# Mutating an antibody against a Rhizobium DUF1476 protein

The target was a DUF1476 domain-containing protein from an unclassified Rhizobium.

Target sequence: MPPHTAALRREPADDVDNDNIRARRNALMAHWAAERLALSAWEIAAYAEMLHAVDHEEPGDADVLRQLKADFAERGVAIDERELESALRTCHKQALRETWCTD

Starting antibody Fv: VH: QVQLQESGPGLVAPSQSLSITCTVSGFSRTFSLENWVRQPPGKGLEWLGMIRSSGRTTYNSALKSRLSISKDNSKSQVFLKMNSLHTDDTARYYCARYTLKNYFYWGQGTTVTVSS VL: DIVLTQSPASLSASVGETVTITCRASGNVDNDLAWYQQKQGKSPQLLVYYASKLADGVPSRFSGSGSGTQYSLKINSLQPDDFGSYYCQHNDDDRFTFGGGTKLEIK

None of these antibodies was made or tested; all structures and binding effects were computed rather than measured.

## The heavy-chain loops facing the target's Gln67 to Arg75

The first design combined heavy-chain R29Q and T30K in CDR-H1 with N102W in CDR-H3 (numbering each chain sequentially). Predicted binding was sharply reduced relative to the starting antibody, which remained the template, the best design so far. In the template, heavy-chain Arg29 and Thr30 lay along the target from Arg66 to Glu74, and Asn102 hydrogen-bonded to the target's Arg75. The mutant could not be placed reliably, so its contacts were unknown, and no single mutation could be blamed.

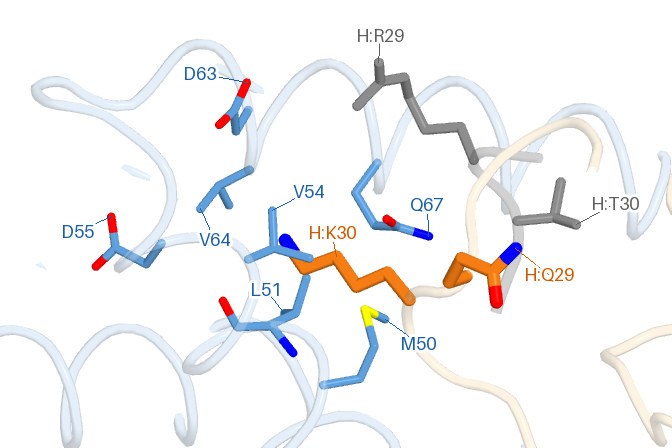
Heavy-chain R29Q and T30K overlaid on the template's pose, with old side chains gray, new ones orange and target residues, including Met50, Asp63 and Gln67, blue. These views use one predicted model apiece and draw its polar contacts as dashes; the text counts only contacts that most of the models share.

Heavy-chain L100Y, alone in CDR-H3, was predicted to destabilize the complex severely. Leu100 had rested against the target's Asp71 and Glu74 while its backbone hydrogen-bonded to Arg75. No dependable pose emerged with tyrosine. Its larger, rigid ring may not have fitted where leucine did, and a misfit side chain can pull the backbone away from its partner too.

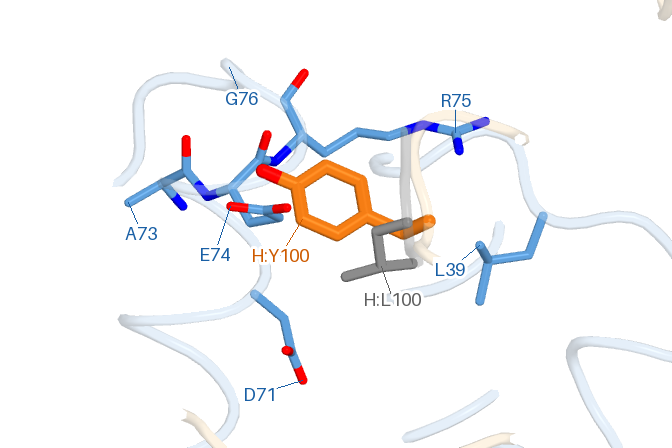
Heavy-chain L100Y on the template's pose, near the target's Asp71, Glu74 and Arg75.

Heavy-chain Y98F and L100R, together with light-chain F96E, greatly reduced predicted binding. Besides replacing Leu100, this design removed the hydroxyl from heavy-chain Tyr98, which grazed the target's Glu43, and put a charge where light-chain Phe96 had touched the target's Trp42. A carboxylate is generally a poor substitute in aromatic packing, but the mutant's placement was too uncertain to identify a cause.

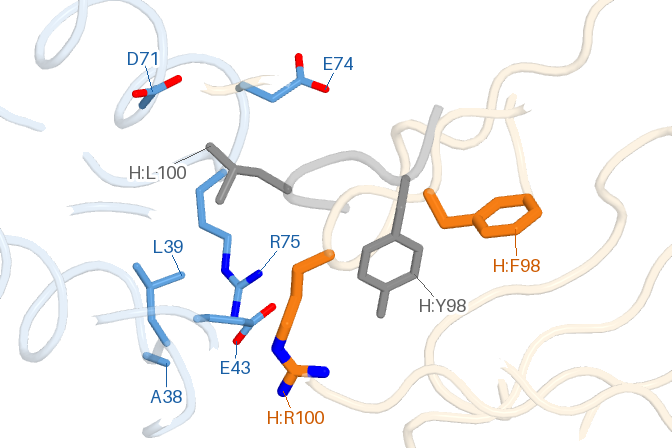
Heavy-chain L100R and Y98F superimposed on the template's pose, with the target's Glu43, Asp71, Glu74 and Arg75.

With heavy-chain L33W, T99R and L100K, predicted binding fell far below the template's. Leu33 in CDR-H1 had contacted the target's Trp42, while Thr99 in CDR-H3 only brushed its Glu74. Positive charges might seem suited to the acidic target residues nearby, yet all three replacements also needed more room, and no convincing complex resulted.

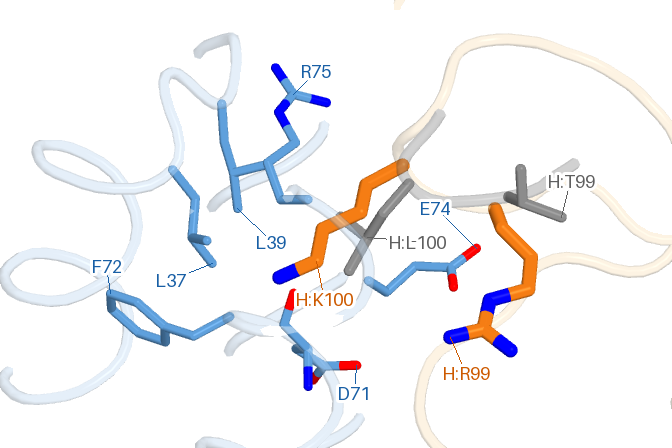
Heavy-chain L100K and T99R laid over the template's pose, beside the target's Asp71, Glu74 and Arg75.

The next design carried heavy-chain L100K by itself, and it was predicted to destabilize the complex strongly. This mutation was thus enough to lose a well-defined pose. Leucine's neighbors on the target were charged, but charged side chains also have carbon stems. The position probably rewarded a compact nonpolar shape against them, and the target's Arg75 may have repelled lysine.

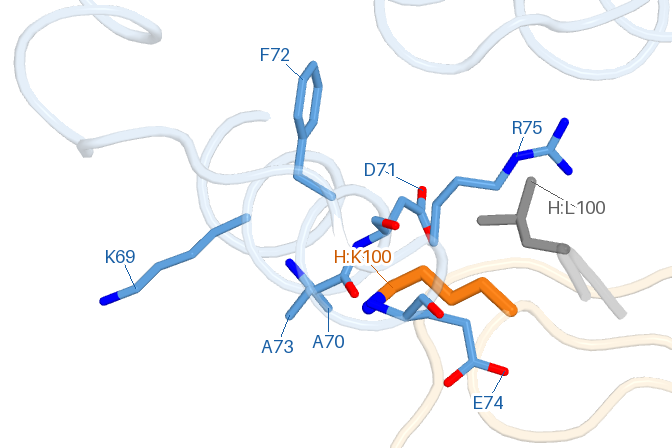
Heavy-chain L100K on the template's pose, among the target's Ala70, Asp71, Glu74 and Arg75.

## CDR-L3 and the heavy-chain loops across the site

Heavy-chain K101H was paired with light-chain D93L and D94Y, and predicted binding was much reduced. In the template, both CDR-L3 aspartates leaned on the target's Trp42, with Asp93 also making a backbone hydrogen bond to it. Heavy-chain Lys101 skimmed the target's Glu74. Offering tryptophan more hydrophobic neighbors did not pay off in this combination, and there was no trustworthy structure to show why.

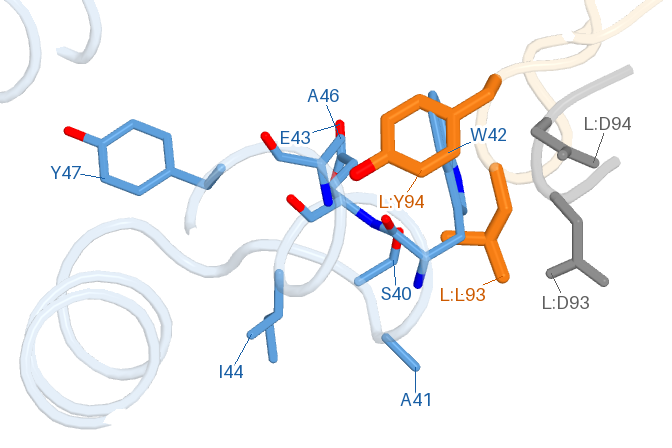
Light-chain D94Y and D93L overlaid on the template's pose, around the target's Ser40, Trp42 and Glu43.

A design with heavy-chain R29Y, F31H and L100D was predicted to be strongly destabilizing. Phe31 had nestled against the target's Ala46, Tyr47 and Met50, with its backbone hydrogen-bonded to Asp71. Histidine would bring polarity to that nonpolar patch, and aspartate at position 100 would face the target's acidic Asp71 and Glu74. Both were plausible liabilities, although the mutant's contacts could not be established.

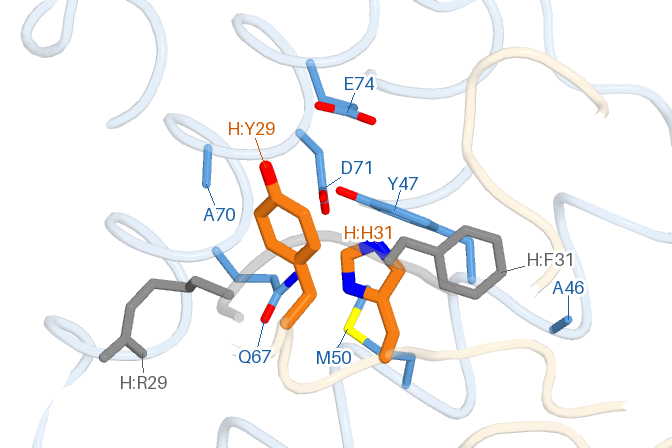
Heavy-chain F31H and R29Y set on the template's pose, with the target's Ala46, Tyr47, Met50 and Gln67.

On its own, heavy-chain R29W caused a large reduction in predicted binding. Arg29 had sat close to the target's like-charged Arg66, but it also lay against Arg66, Gln67 and Ala70 and made a backbone hydrogen bond to Gln67. Tryptophan removed the charge and left the pose uncertain. A broad ring may have been unable to follow the surface as a flexible chain did.

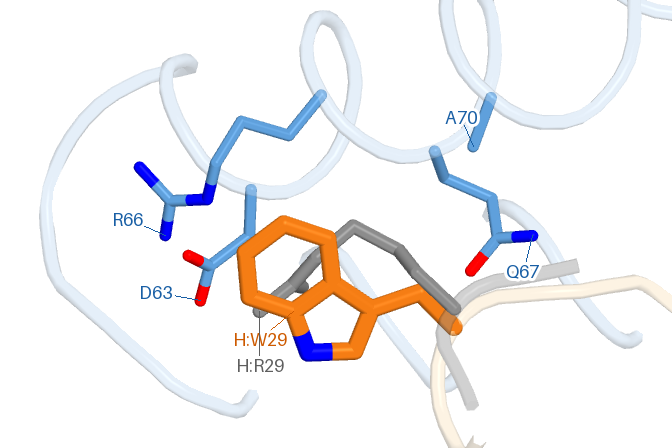
Heavy-chain R29W beside the target's Asp63, Arg66, Gln67 and Ala70.

Combining heavy-chain R52K and L100R with light-chain F96M was predicted to destabilize the complex greatly. Arg52 in CDR-H2 had formed a salt bridge with the target's Glu49 and touched its Ala46. Lysine kept that charge, and methionine kept a nonpolar side chain in CDR-L3, but no reliable binding mode appeared. Losing Leu100 was a reasonable suspect, though this design did not isolate it.

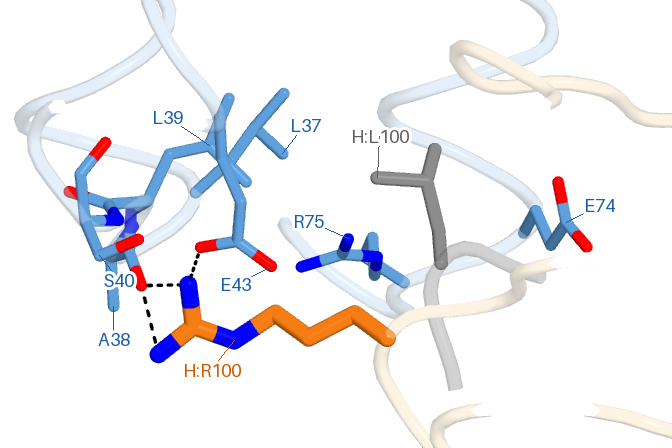
Heavy-chain L100R with the target's Leu39, Glu43, Glu74 and Arg75.

Heavy-chain S54N and L100N plus light-chain D94I reduced predicted binding steeply, so the starting antibody stayed the template. Heavy-chain Ser54 had hydrogen-bonded to the target's Glu49, and light-chain Asp94 had touched its Trp42. Asparagine is near leucine in size but polar, which may have mattered at position 100. With three separate regions altered and the pose unresolved, that remained a guess.

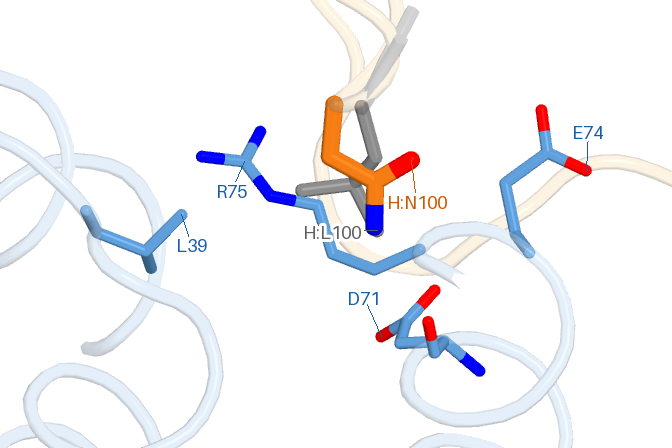
Heavy-chain L100N superimposed on the template's pose, near the target's Leu39, Asp71, Glu74 and Arg75.

## The flanks of CDR-H3 and CDR-H1

The single mutation heavy-chain N102T improved predicted binding, and this design became the template. Asn102 had hydrogen-bonded to the target's Arg75, whereas Thr102 made no consistent contact with the target.

The gains appeared elsewhere. Heavy-chain Thr30 acquired a hydrogen bond to the target's Glu74, and heavy-chain Tyr98 now pressed against and hydrogen-bonded to its Glu43. Meanwhile, heavy-chain Arg29, Met50 and Arg52 lost their packing against the target's Gln67, Trp42 and Ala46, respectively. Threonine may have let the loops settle differently, making the exchange worthwhile.

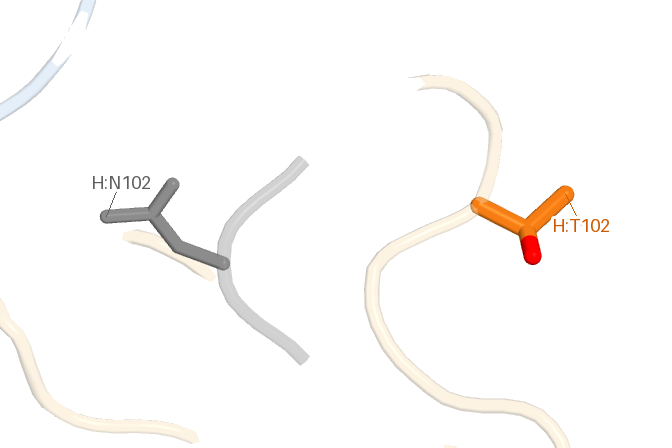
Heavy-chain N102T, with the previous antibody laid onto the new pose and no target residue near enough to be drawn.

Added to that template, heavy-chain R29K, L33I and T99S were predicted to stabilize the complex, and all three were carried forward alongside N102T. Lys29 kept the backbone hydrogen bond to the target's Gln67 but no longer lay against its like-charged Arg66. Ile33 still contacted the target's Trp42, and Ser99, like threonine, scarcely reached its Glu74.

Farther away, heavy-chain Phe104 came to rest on the target's Trp42, and light-chain Asp32 gained hydrogen bonds to the target's Ser40 and Trp42. Less repulsion and a closer fit around the tryptophan could both have helped, but this design alone could not divide the credit.

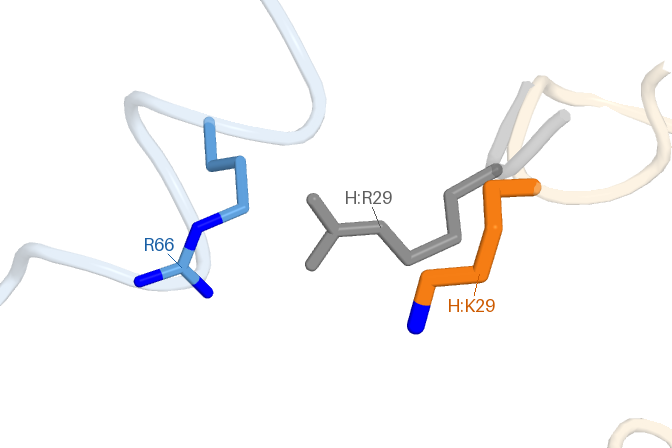
Heavy-chain R29K next to the target's Arg66.

Heavy-chain K29R put the original residue back, and predicted binding was reduced, so the template kept lysine. The restored arginine retained the backbone hydrogen bond to the target's Gln67 and even formed a salt bridge with its Glu57. This comparison isolated a preference for lysine in this background, but the contacts did not explain it. An extra salt bridge in a model was no guarantee of a better design.

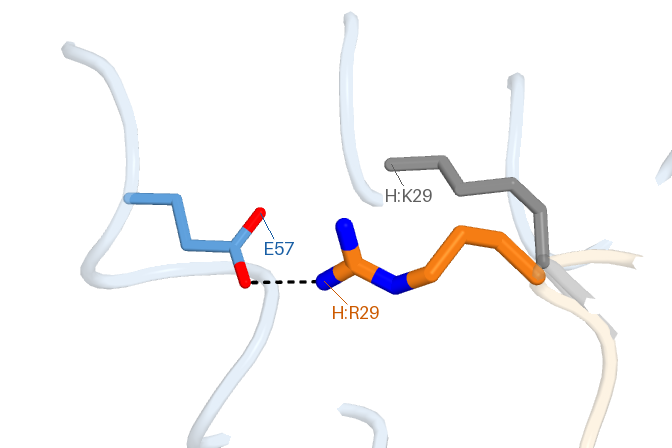
Heavy-chain K29R with the target's Glu57.

In CDR-H3, heavy-chain K101N was predicted to destabilize the complex severely and was not kept. Lys101 by now sat against the target's Glu74, and asparagine did the same. However, heavy-chain Phe104 and light-chain Asp32 lost their packing against the target's Trp42, and Asp32 also lost its hydrogen bond to the target's Ser40. Lysine's length, or its charge near a glutamate, may have held the loop in a position that supported these other contacts.

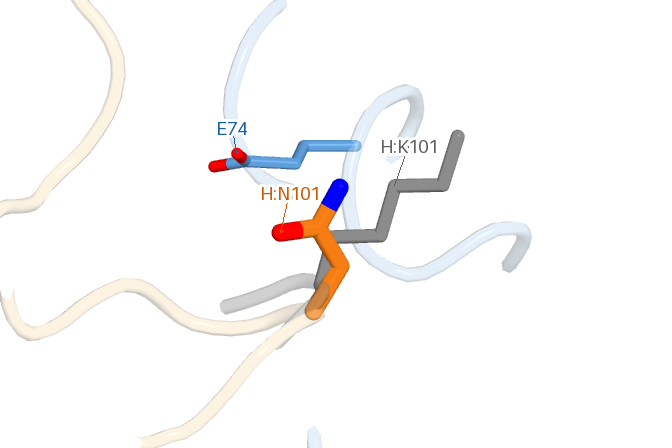
Heavy-chain K101N beside the target's Glu74.

## The target's helix face from Ala46 to Ala53

Heavy-chain F31L reduced predicted binding, leaving the template as it was. Leucine touched the same target residues as phenylalanine, Ala46, Tyr47 and Met50, and preserved the backbone hydrogen bond to Asp71. Heavy-chain Tyr103 even gained contact with the target's Trp42. The contacts therefore offered no clear explanation, though phenylalanine's broad nonpolar ring may have covered the patch more fully.

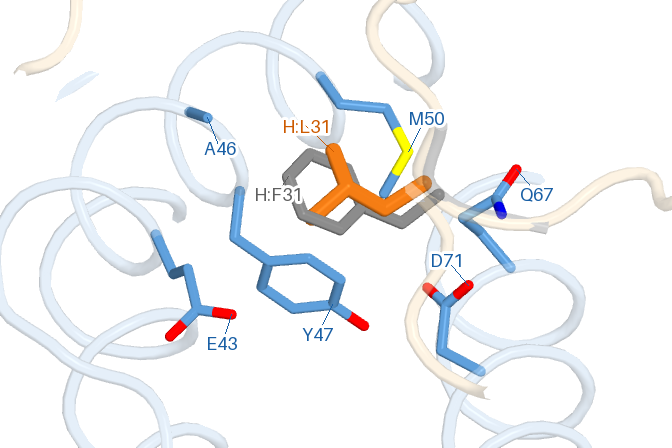
Heavy-chain F31L among the target's Ala46, Tyr47, Met50 and Asp71.

With heavy-chain S54A in CDR-H2, predicted binding was essentially unchanged, and the template retained serine. Ser54 had touched and hydrogen-bonded to the target's Glu49, while alanine made only glancing contact with Glu49 and Ala53. The hydrogen bond apparently contributed little, perhaps because water could replace it or because heavy-chain Arg56 already paired with that glutamate in the template.

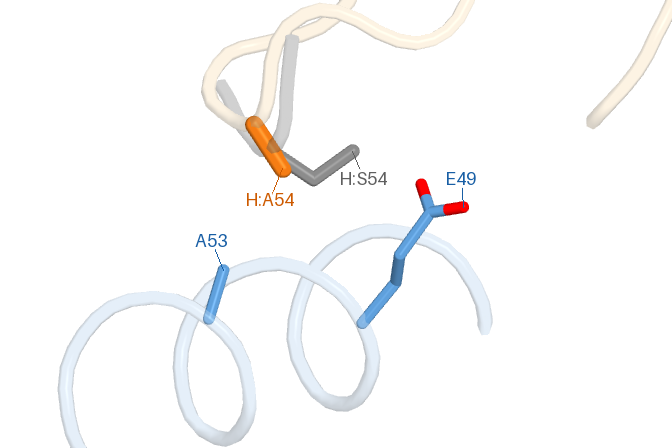
Heavy-chain S54A near the target's Glu49 and Ala53.

## The interface as a whole

The best design carried heavy-chain R29K, L33I, T99S and N102T, with the light chain unaltered. Its predicted binding was greatly improved over the starting antibody's, and its interface was modelled with confidence.

Final antibody Fv: VH: QVQLQESGPGLVAPSQSLSITCTVSGFSKTFSIENWVRQPPGKGLEWLGMIRSSGRTTYNSALKSRLSISKDNSKSQVFLKMNSLHTDDTARYYCARYSLKTYFYWGQGTTVTVSS VL: DIVLTQSPASLSASVGETVTITCRASGNVDNDLAWYQQKQGKSPQLLVYYASKLADGVPSRFSGSGSGTQYSLKINSLQPDDFGSYYCQHNDDDRFTFGGGTKLEIK

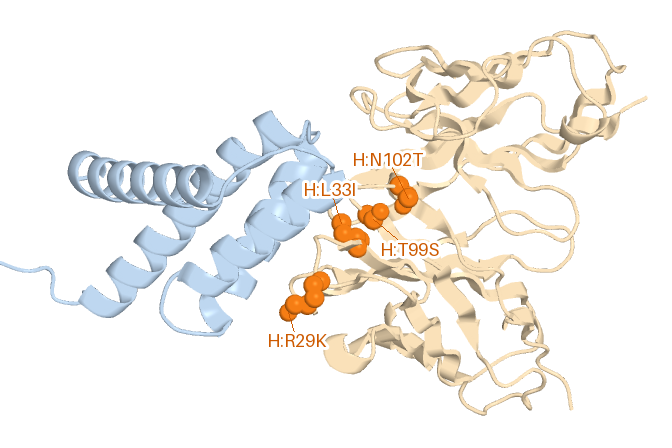
The whole final complex, with the target pale blue, the antibody pale orange and side chains that differ from the start as orange spheres.

The predictions favored an antibody that covered two nonpolar features of the target. One was Trp42, surrounded by heavy-chain Ile33, Tyr98 and Phe104 and light-chain Asp32 and Asn91. The other was the patch of Ala46, Tyr47 and Met50, where phenylalanine at heavy-chain position 31 did better than leucine. Hydrogen-bond donors met the target's nearby glutamates: heavy-chain Tyr98 and light-chain Tyr50 at Glu43, heavy-chain Thr30 at Glu74, and heavy-chain Arg56, through a salt bridge, at Glu49.

Among the other heavy-chain positions changed singly, the predictions favored a compact nonpolar leucine at 100, a long, positive lysine at 101, threonine over asparagine at 102 and lysine over arginine at 29. Position 54 accepted either serine or alanine. The changes to avoid, by these predictions, were a bulky ring at 29 or 100, lysine at 100 despite its acidic neighbors, and a short, neutral asparagine at 101.